A binder for this face of elongation factor Ts has to solve two problems at once. The surface offers greasy patches that reward buried hydrocarbon, but lysines and arginines surround them, and its loops expose backbone that can hydrogen-bond. A good partner must cover the grease, answer the positive charge and satisfy the loops together. Every structure here, and every verdict on binding, is computed rather than measured: a structure prediction model scores each interface, and no experiment has tested whether any design binds.

The target, elongation factor Ts from the Patescibacteria group: MTGRVYAYVHNGGQVGAMIAVMSETDFAAKSAEFEVLCKELCLQIASMNPKNIKALLKQAYIRDPKKTIAELIQEYSARFKEKIVVRALERFAVK

The starting design, a minibinder of 87 residues: MIIIESDDVRIVLNIDEDEKELTATIFDGDDDPDIFLFHGSSSKKVDVSFEKRDGKVYAIVKTEDGDVYEFDVSNAKPSDDPKVYVQ

A model of the two together, with the target as the first chain:
């Protein structure tokens, strides 16, 4: 598998997140649609402070709370016809 | 998560009791939401109102503990009847 790293810091600079997301091909990992997924996952992590990947996957998606993050990832996985897996996440906040 | 919705505004609150952290994420029709970080809150029950002051519109969020948070939502036109629910 391959993938990409993505980082998001909100405009106020008080909170941000970094994520590593895996795909089967570099074509998927380099696509604009994959970047949108990574940004939304970082936004979710910054906003909701999941303790780990399992907690992230169970959270309601803040942009559309009728679905979970796992369901969001599965939608992208279905669109690419590839397995997509979150490998690592980190959240940073100024206290 | 606490979700507050009124017409074209959504405010998503996360309260981390262990770290005493409140994060407010505000969707007001702009491209990216605003995110605000606060410390000291532990209450998971809130009361919400909207207030016009000095030509601006504020969402006023009051916790059960007596904490008060204000958010400038002037990009939106919220009604006086917000929906509040927990996910």
């Amino acid at each position: 598998m391959t993938g990409r790293v993505y980082a998001y810091v909100h405009n106020g600079g008080q909170v941000g997140a970094m994520i590593a997301v895996m795909s089967e091909t570099d074509f998927a990992a380099k696509s604009a649609e994959f970047e949108v997924l990574c940004k939304e996952l970082c936004l979710q992590i910054a906003s909701m402070n999941p303790k780990n990947i399992k907690a992230l996957l169970k959270q309601a998606y803040i942009r559309d709370p009728k679905k979970t993050i796992a369901e969001l990832i599965q939608e992208y996985s279905a669109r690419f016809k590839e397995k997509i897996v979150v490998r690592a996440l980190e959240r940073f906040a100024v206290k | 998560m606490i979700i507050i919705e009124s017409d074209d505004v959504r405010i998503v609150l996360n309260i981390d009791e262990d770290e005493k952290e409140l994060t407010a994420t505000i969707f007001d029709g702009d491209d990216d939401p605003d995110i605000f970080l606060f410390h000291g809150s532990s209450s998971k029950k809130v009361d919400v109102s909207f207030e016009k002051r000095d030509g601006k519109v504020y969402a006023i969020v009051k916790t059960e503990d007596g904490d008060v948070y204000e958010f400038d939502v002037s990009n939106a036109k919220p009604s006086d009847d917000p929906k509040v629910y927990v996910q």

The binder lays strands against the target. Its Met1, Val12 and Phe27 cover the target's Ile62, its Ile3 and Arg10 reach Pro65, and its Ile35 sits on His10 and Val15. Binder acids pair with target bases: Asp32 with Lys39, Glu21 with Arg91, Glu19 with Lys95. This is the first working design.

The first round puts threonine in place of Leu13 and lysine in place of Ile35. The pair is predicted to bind far more weakly, so the working design stays. Leu13 has no steady target contact, but Ile35, on the fourth strand, packs on the target's His10 and Val15. The model no longer places the binder with confidence, perhaps because lysine brings charge to a greasy contact.

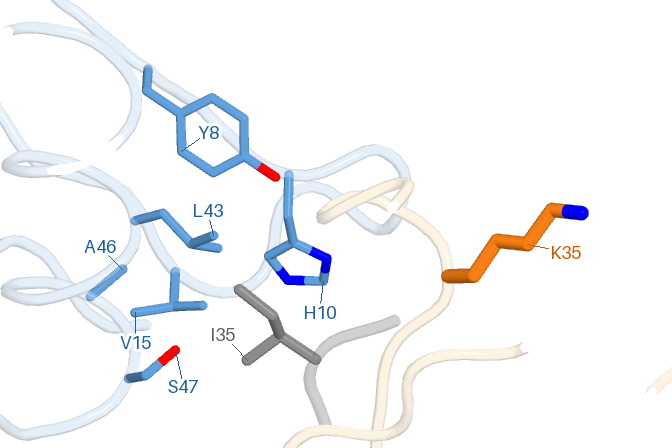
Lysine (orange) in place of Ile35 (gray), laid onto the earlier pose near the target's His10 and Val15 (blue). Here and below, any dashes link polar atoms that lie close in one sampled model; the text follows the consensus of the predictions, so the two can differ.

The next round combines threonine in place of Ile3, glutamate in place of Pro33 and methionine in place of Ile35. The modelled interface deteriorates badly, and the trio is dropped. Ile3 had packed on the target's Pro65, Pro33 on Leu43, and Ile35 on His10 and Val15; none of these contacts can now be read reliably. Glutamate's charge beside Leu43 is one plausible cost, but the three changes cannot be separated.

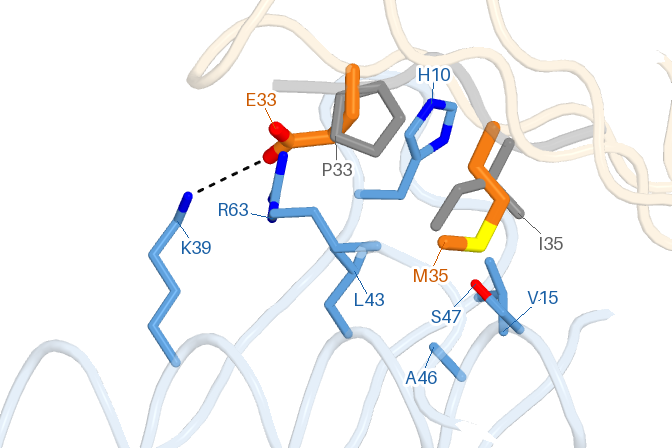
Methionine in place of Ile35 and glutamate in place of Pro33, with the target's His10, Val15 and Leu43 among the residues drawn.

Now leucine goes in place of Phe27 and asparagine in place of Asp32. Together they are predicted to bind more tightly, and both carry forward. On the third strand, Leu27 still packs on the target's Ile62 and Arg63, so a smaller greasy group suffices. In the loop, Asn32 exchanges a salt bridge with Lys39 for a hydrogen bond. Arg10 also gains a hydrogen bond to the backbone of Ile62, while Thr23 turns from Arg91 to the backbone of Ser47. Which substitution helps more is unknown.

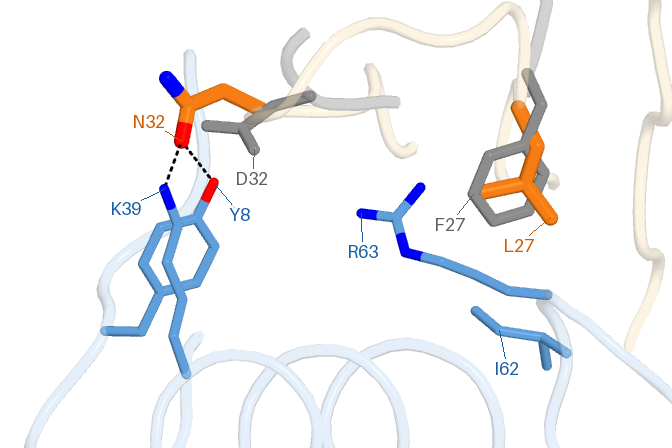
Leucine in place of Phe27 and asparagine in place of Asp32, near the target's Lys39, Ile62 and Arg63.

Proline in place of Val12, aspartate in place of Asn14 and alanine in place of Asp34 come next. The set is computed to be strongly unfavorable, and the working design is unchanged. Val12 had packed on the target's Ile62, and Asn14 on Met48, with a hydrogen bond to its backbone; Asp34 made only slight contact with His10. No dependable pose survives. Proline, which has no backbone N–H to offer, probably disturbs the second strand.

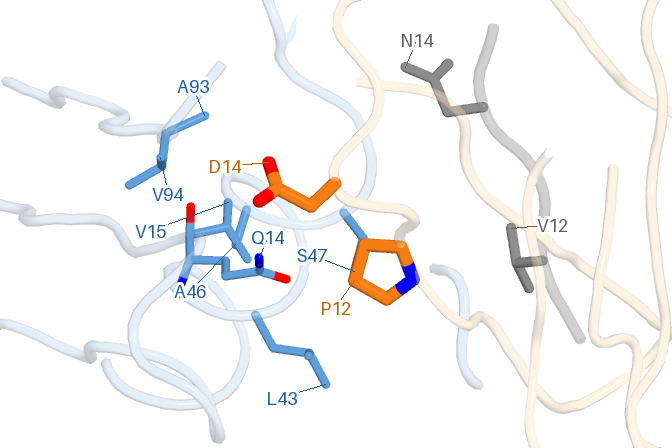
Proline in place of Val12 and aspartate in place of Asn14, laid onto the earlier pose, with the target's Gln14, Val15 and Leu43 among the residues drawn.

Another round tries tyrosine in place of Arg10, aspartate in place of Asn32 and asparagine in place of His39. The result is predicted to bind more weakly and is set aside. Tyr10 loses the hydrogen bonds to the backbone of the target's Ile62 and Arg63, and the packing on Pro65, presumably because it lacks arginine's charged, hydrogen-bonding end. Asn39 keeps only a trace of the histidine's contact with Lys95. Asp32 recovers its salt bridge with Lys39, yet that does not rescue the set.

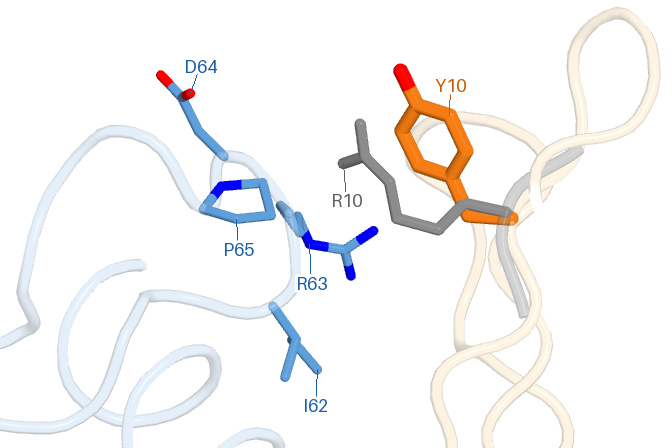
Tyrosine in place of Arg10, beside the target's Ile62, Arg63, Asp64 and Pro65.

Asparagine in place of Arg10 is then paired with methionine in place of Asn14. The modelled interface worsens greatly, and neither is kept. Both positions lie on the second strand, and both had hydrogen-bonded to target backbone, Arg10 at Ile62 and Arg63, Asn14 at Met48. The binder's placement becomes uncertain. Asparagine is polar but much shorter than arginine, so it may not reach.

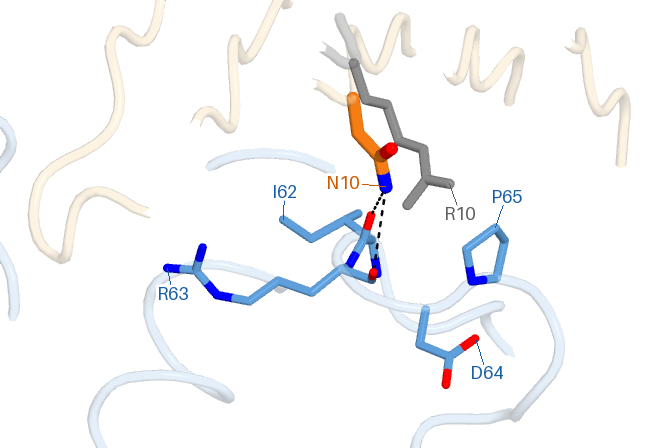
Asparagine in place of Arg10, beside the target's Ile62, Arg63, Asp64 and Pro65.

Leucine in place of Pro33, phenylalanine in place of Leu37 and arginine in place of His39 form the next round. They are computed to be unfavorable, and the working design holds. Leu33 loses Pro33's contact with the target's Leu43. Phe37 packs on Ala93 and Lys95, more than Leu37 managed, and Arg39 adds a hydrogen bond to the backbone of Lys95. But Asn32 lets go of Lys39, and Ile35 of Val15. Arginine also sets one positive charge beside another, a possible cost.

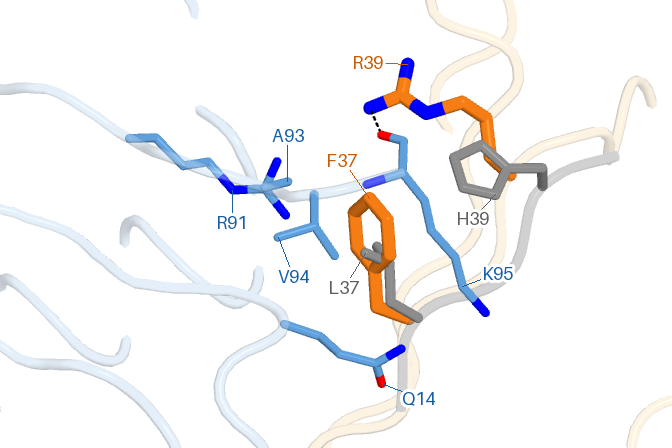
Phenylalanine in place of Leu37 and arginine in place of His39, near the target's Ala93 and Lys95.

Leucine in place of Arg10, aspartate in place of Asn14 and asparagine in place of Thr25 are tried together. Predicted binding drops sharply, and all three are discarded. Besides the second-strand hydrogen bonds already described, Thr25 had bonded to the target's Ser47. The model gives no trustworthy new contacts. Leucine's side chain cannot hydrogen-bond at all, which likely matters at position 10.

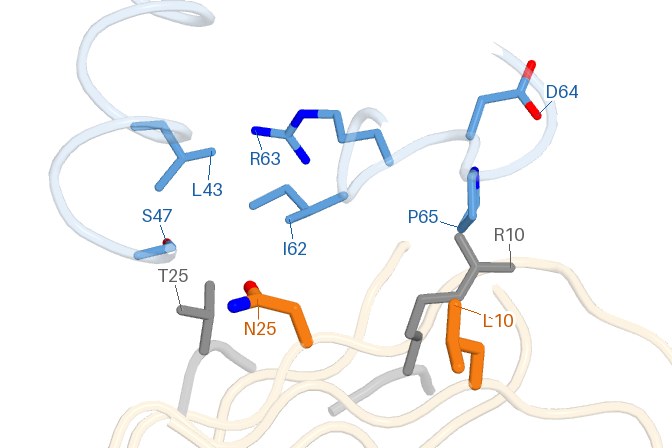
Leucine in place of Arg10 and asparagine in place of Thr25, laid onto the earlier pose, with the target's Ser47, Ile62 and Arg63 among the residues drawn.

Serine now stands in place of Asp16 and tyrosine in place of Leu27. The pair is predicted to bind far more weakly and goes no further. Tyr27 still packs on the target's Ile62 and Arg63, so the contact list shows no fault there. Ser16, however, only grazes Asn49, where Asp16 had a hydrogen bond; the shorter side chain may fall short.

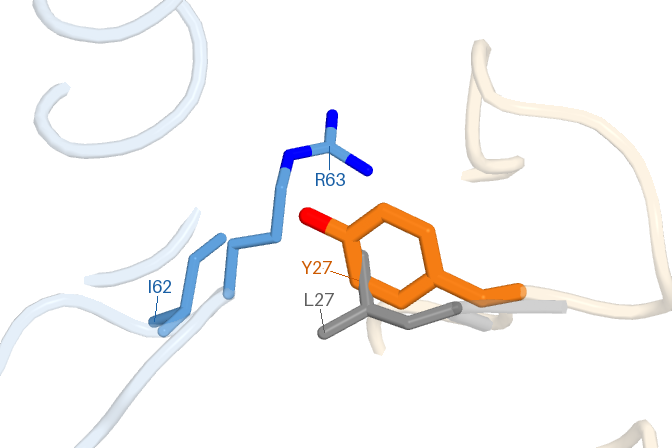
Tyrosine in place of Leu27, against the target's Ile62 and Arg63.

The following round sets asparagine in place of Thr23, phenylalanine in place of Leu27 and glycine in place of His39. It is computed to be heavily unfavorable, and the working design remains. Phe27 packs on the same Ile62 and Arg63 as leucine. Asn23 loses its hydrogen bond to the backbone of the target's Ser47, and Gly39, having no side chain, leaves Lys95 uncovered, a likely part of the loss.

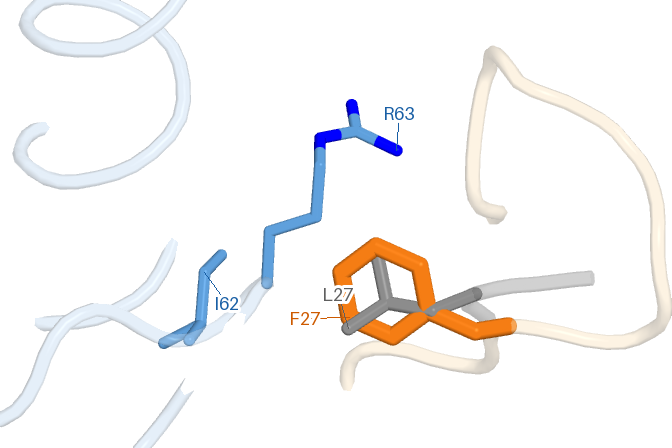
Phenylalanine in place of Leu27, against the target's Ile62 and Arg63.

Histidine in place of Asp34, valine in place of Ile35 and glutamate in place of Asp72 follow. The modelled interface improves, and the three become part of the working design. His34 packs on the target's Asn11, where Asp34 had hardly met the surface. Val35 still covers His10 and Val15, while its backbone hydrogen bond passes from His10 to Asn11. Residue 72 has no steady contact either way. Asn32 now reaches Tyr8 as well as Lys39. The aromatic ring at 34 may simply offer more surface than aspartate, though no single change can be credited.

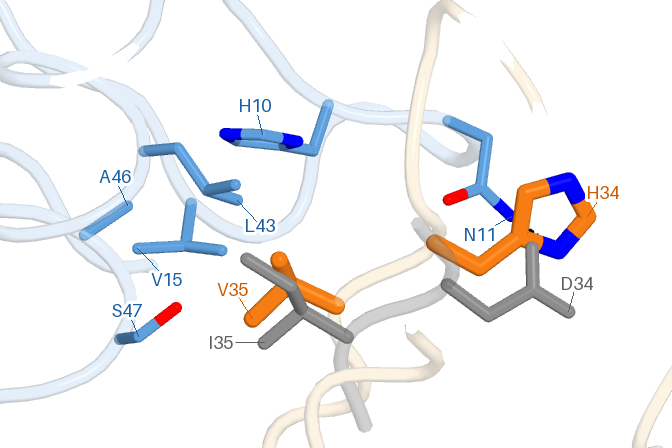
Valine in place of Ile35 and histidine in place of Asp34, near the target's His10, Asn11 and Val15.

Serine in place of Arg10 and valine in place of Thr25 are next. They are predicted to bind much more weakly, and the working design is retained. Ser10 touches nothing steadily, and Val25 packs on the target's Ser47 but gives up threonine's hydrogen bond to it, as a purely greasy side chain must. Leu27 also loses Ile62 and Arg63.

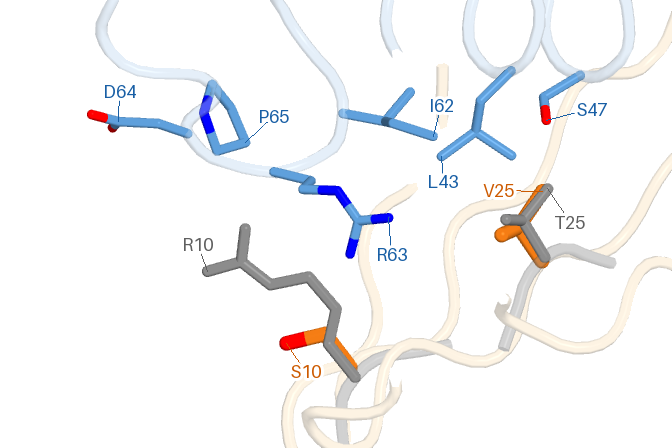
Valine in place of Thr25 and serine in place of Arg10, with the target's Ser47, Ile62 and Arg63 among the residues drawn.

Glutamine in place of Arg10, lysine in place of Asn32 and phenylalanine in place of Leu37 make up another round. The interface is computed to deteriorate severely, so nothing changes. Gln10 drops both backbone hydrogen bonds. Lys32 loses its bonds to the target's Tyr8 and Lys39, probably in part because two lysines repel. Phe37 keeps leucine's contacts with Gln14, Ala93 and Val94.

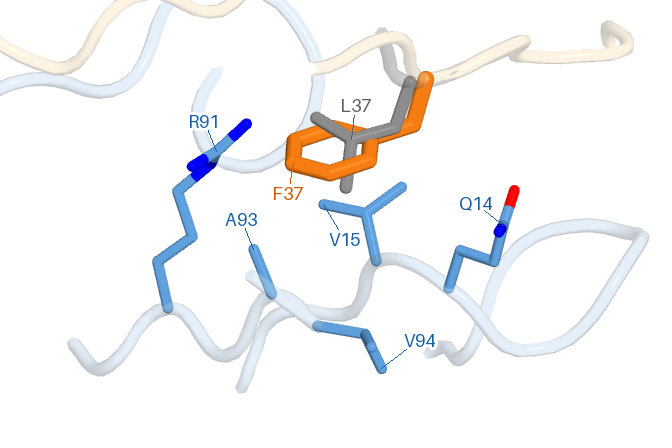
Phenylalanine in place of Leu37, with the target's Gln14, Ala93 and Val94 among the residues drawn.

Next come aspartate in place of Arg10, tyrosine in place of Leu27 and asparagine in place of Phe36. Predicted binding again falls far, and the set is rejected. Arg10 and Leu27 had both engaged the target's Ile62 and Arg63, while Phe36 made only marginal contact with Gln14. No reliable pose remains to compare. Aspartate is short and reverses arginine's charge, so it is a poor stand-in.

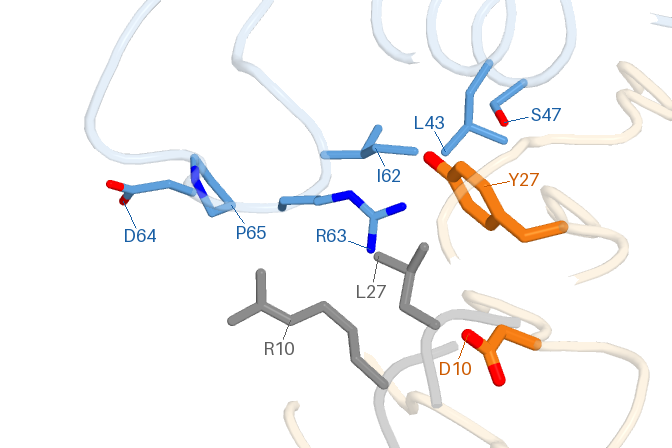
Tyrosine in place of Leu27 and aspartate in place of Arg10, laid onto the earlier pose, with the target's Ile62, Arg63 and Pro65 among the residues drawn.

Serine in place of Glu19 joins phenylalanine in place of Leu37. The two are predicted to bind more weakly and are not adopted. Phe37 packs on the target's Val15, Ala93 and Lys95 but leaves Gln14, and Arg10 regains Pro65. Ser19 loses the glutamate's faint contact with Asn49 and Lys95; removing a negative charge near that lysine may contribute.

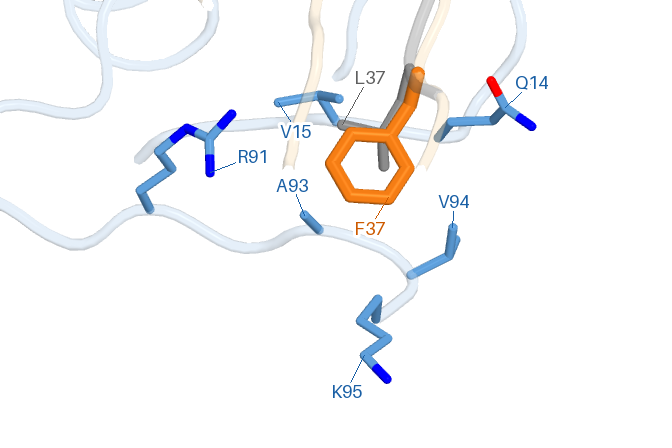
Phenylalanine in place of Leu37, with the target's Gln14, Val15, Ala93 and Lys95 among the residues drawn.

Histidine in place of Ile3, glutamine in place of Glu21 and asparagine in place of Thr23 are combined. The set is computed to be very unfavorable, leaving the working design as it was. Ile3 had packed on the target's Pro65, Glu21 had paired with Arg91, and Thr23 had bonded to the backbone of Ser47. The new arrangement is too uncertain to read, but neutral glutamine cannot form a salt bridge with Arg91.

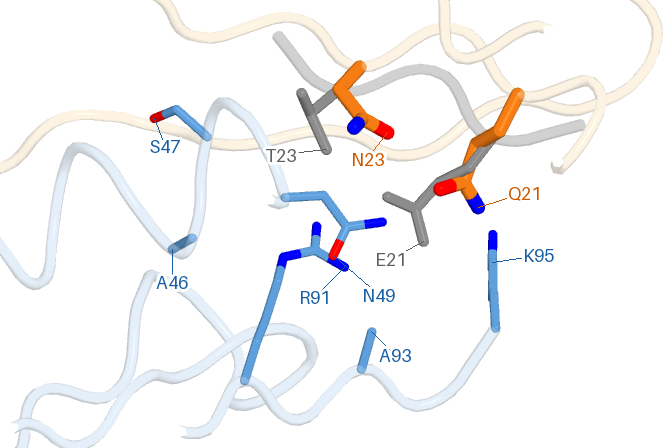
Asparagine in place of Thr23 and glutamine in place of Glu21, with the target's Ser47, Arg91 and Lys95 among the residues drawn.

Tyrosine returns in place of Arg10, with glutamate in place of Asp31 and isoleucine in place of His39. The modelled interface deteriorates markedly, and the round leaves no trace. Glu31 adds a salt bridge with the target's Lys39, and Ile39 still packs on Lys95. Tyr10, though, again loses the hydrogen bonds to Ile62 and Arg63, consistent with a need for arginine's end group.

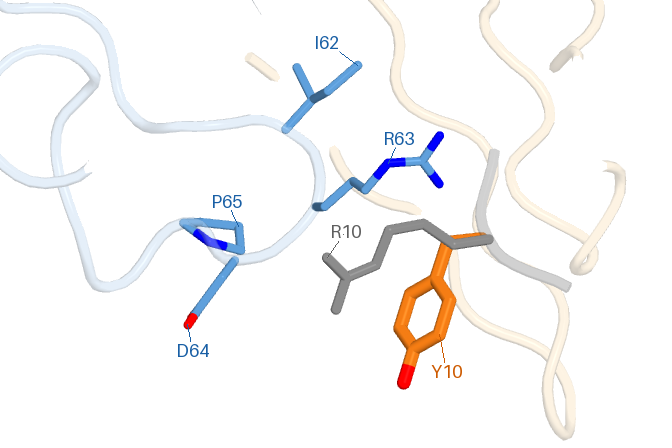
Tyrosine in place of Arg10, beside the target's Ile62, Arg63, Asp64 and Pro65.

Glutamine in place of Thr23 and glutamate in place of Asn32 are tested as a pair. They are predicted to bind far more weakly, and the working design stands. Thr23 had bonded to the backbone of the target's Ser47, and Asn32 to Tyr8 and Lys39. With no confident placement, the contacts do not explain the loss; a negative charge near Lys39 might even have been expected to help.

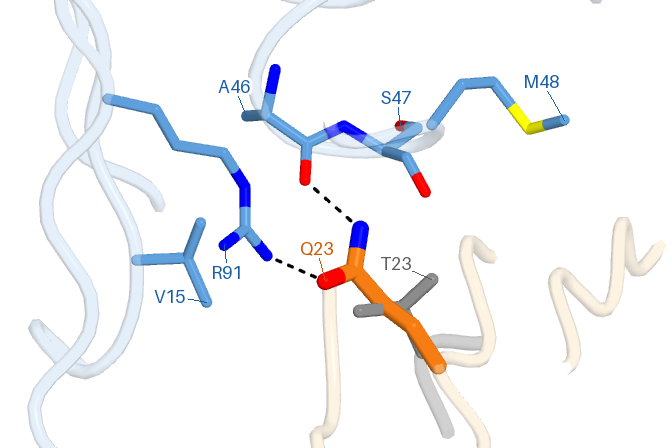
Glutamine in place of Thr23, with the target's Ser47, Met48 and Arg91 among the residues drawn.

Valine in place of Ile4, valine in place of Ile15 and isoleucine in place of Leu37 are introduced together. They are predicted to bind more tightly, and all three are carried forward. Residues 4 and 15 have no steady target contact before or after. Ile37 gives up Ala93 and Val94, but packs on the target's Gln14 and Val15 and gains a backbone hydrogen bond to Gln14; its different branching may suit this spot. Arg10 packs on Pro65 again, and Thr23 now packs on Ser47 and bonds to Arg91. The contributions remain unseparated.

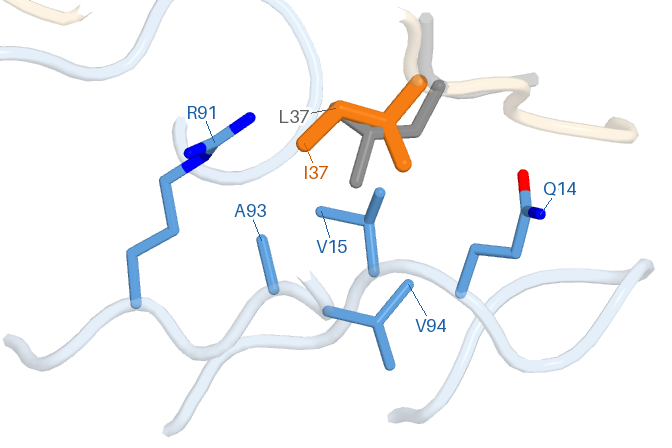
Isoleucine in place of Leu37, with the target's Gln14, Val15, Ala93 and Val94 among the residues drawn.

That last working design is the overall best, and it is predicted to bind far more tightly than the starting design, with a confidently modelled interface.

The final design: MIIVESDDVRIVLNVDEDEKELTATILDGDDNPHVFIFHGSSSKKVDVSFEKRDGKVYAIVKTEDGDVYEFEVSNAKPSDDPKVYVQ

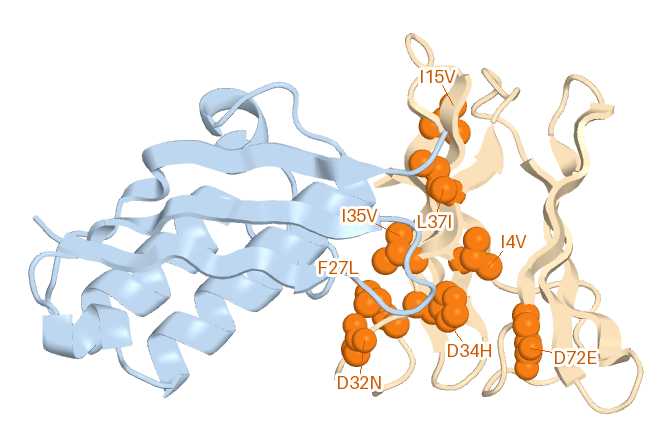
The whole final complex, target in pale blue and binder in pale orange, with side chains that differ from the start as orange spheres.

What this target wants, as the predictions favor it, is a greasy core ringed by specific polar contacts. Binder positions 1, 3, 12 and 27 cover Ile62 and Pro65 with hydrocarbon; at 27, leucine is in the best design, though tyrosine and phenylalanine keep the same contacts and failed only in company. Positions 35 and 37 favor compact, branched valine and isoleucine against Val15, while lysine or methionine at 35 and phenylalanine at 37 appear only in losing sets. Position 10 makes the most consistent case: arginine bonds to the backbone of Ile62 and Arg63, and every set replacing it loses, though never as a lone change. Threonine at 23 and 25, asparagine at 14 and aspartate at 16 serve the stretch from Ser47 to Asn49, and their tested replacements also fared poorly in combination. Acids at 19 and 21 suit Lys95 and Arg91. At 32, asparagine is favored near Tyr8, Asn11 and Lys39, while proline at 33 and histidine at 34 cover Leu43 and the Asn11 loop. Histidine at 39 is the safest choice beside Lys95. The things to avoid are charge on the greasy patch, proline within the second strand, added positive charge near the target's lysines, and trading a hydrogen-bonding side chain for one that is too short or purely greasy.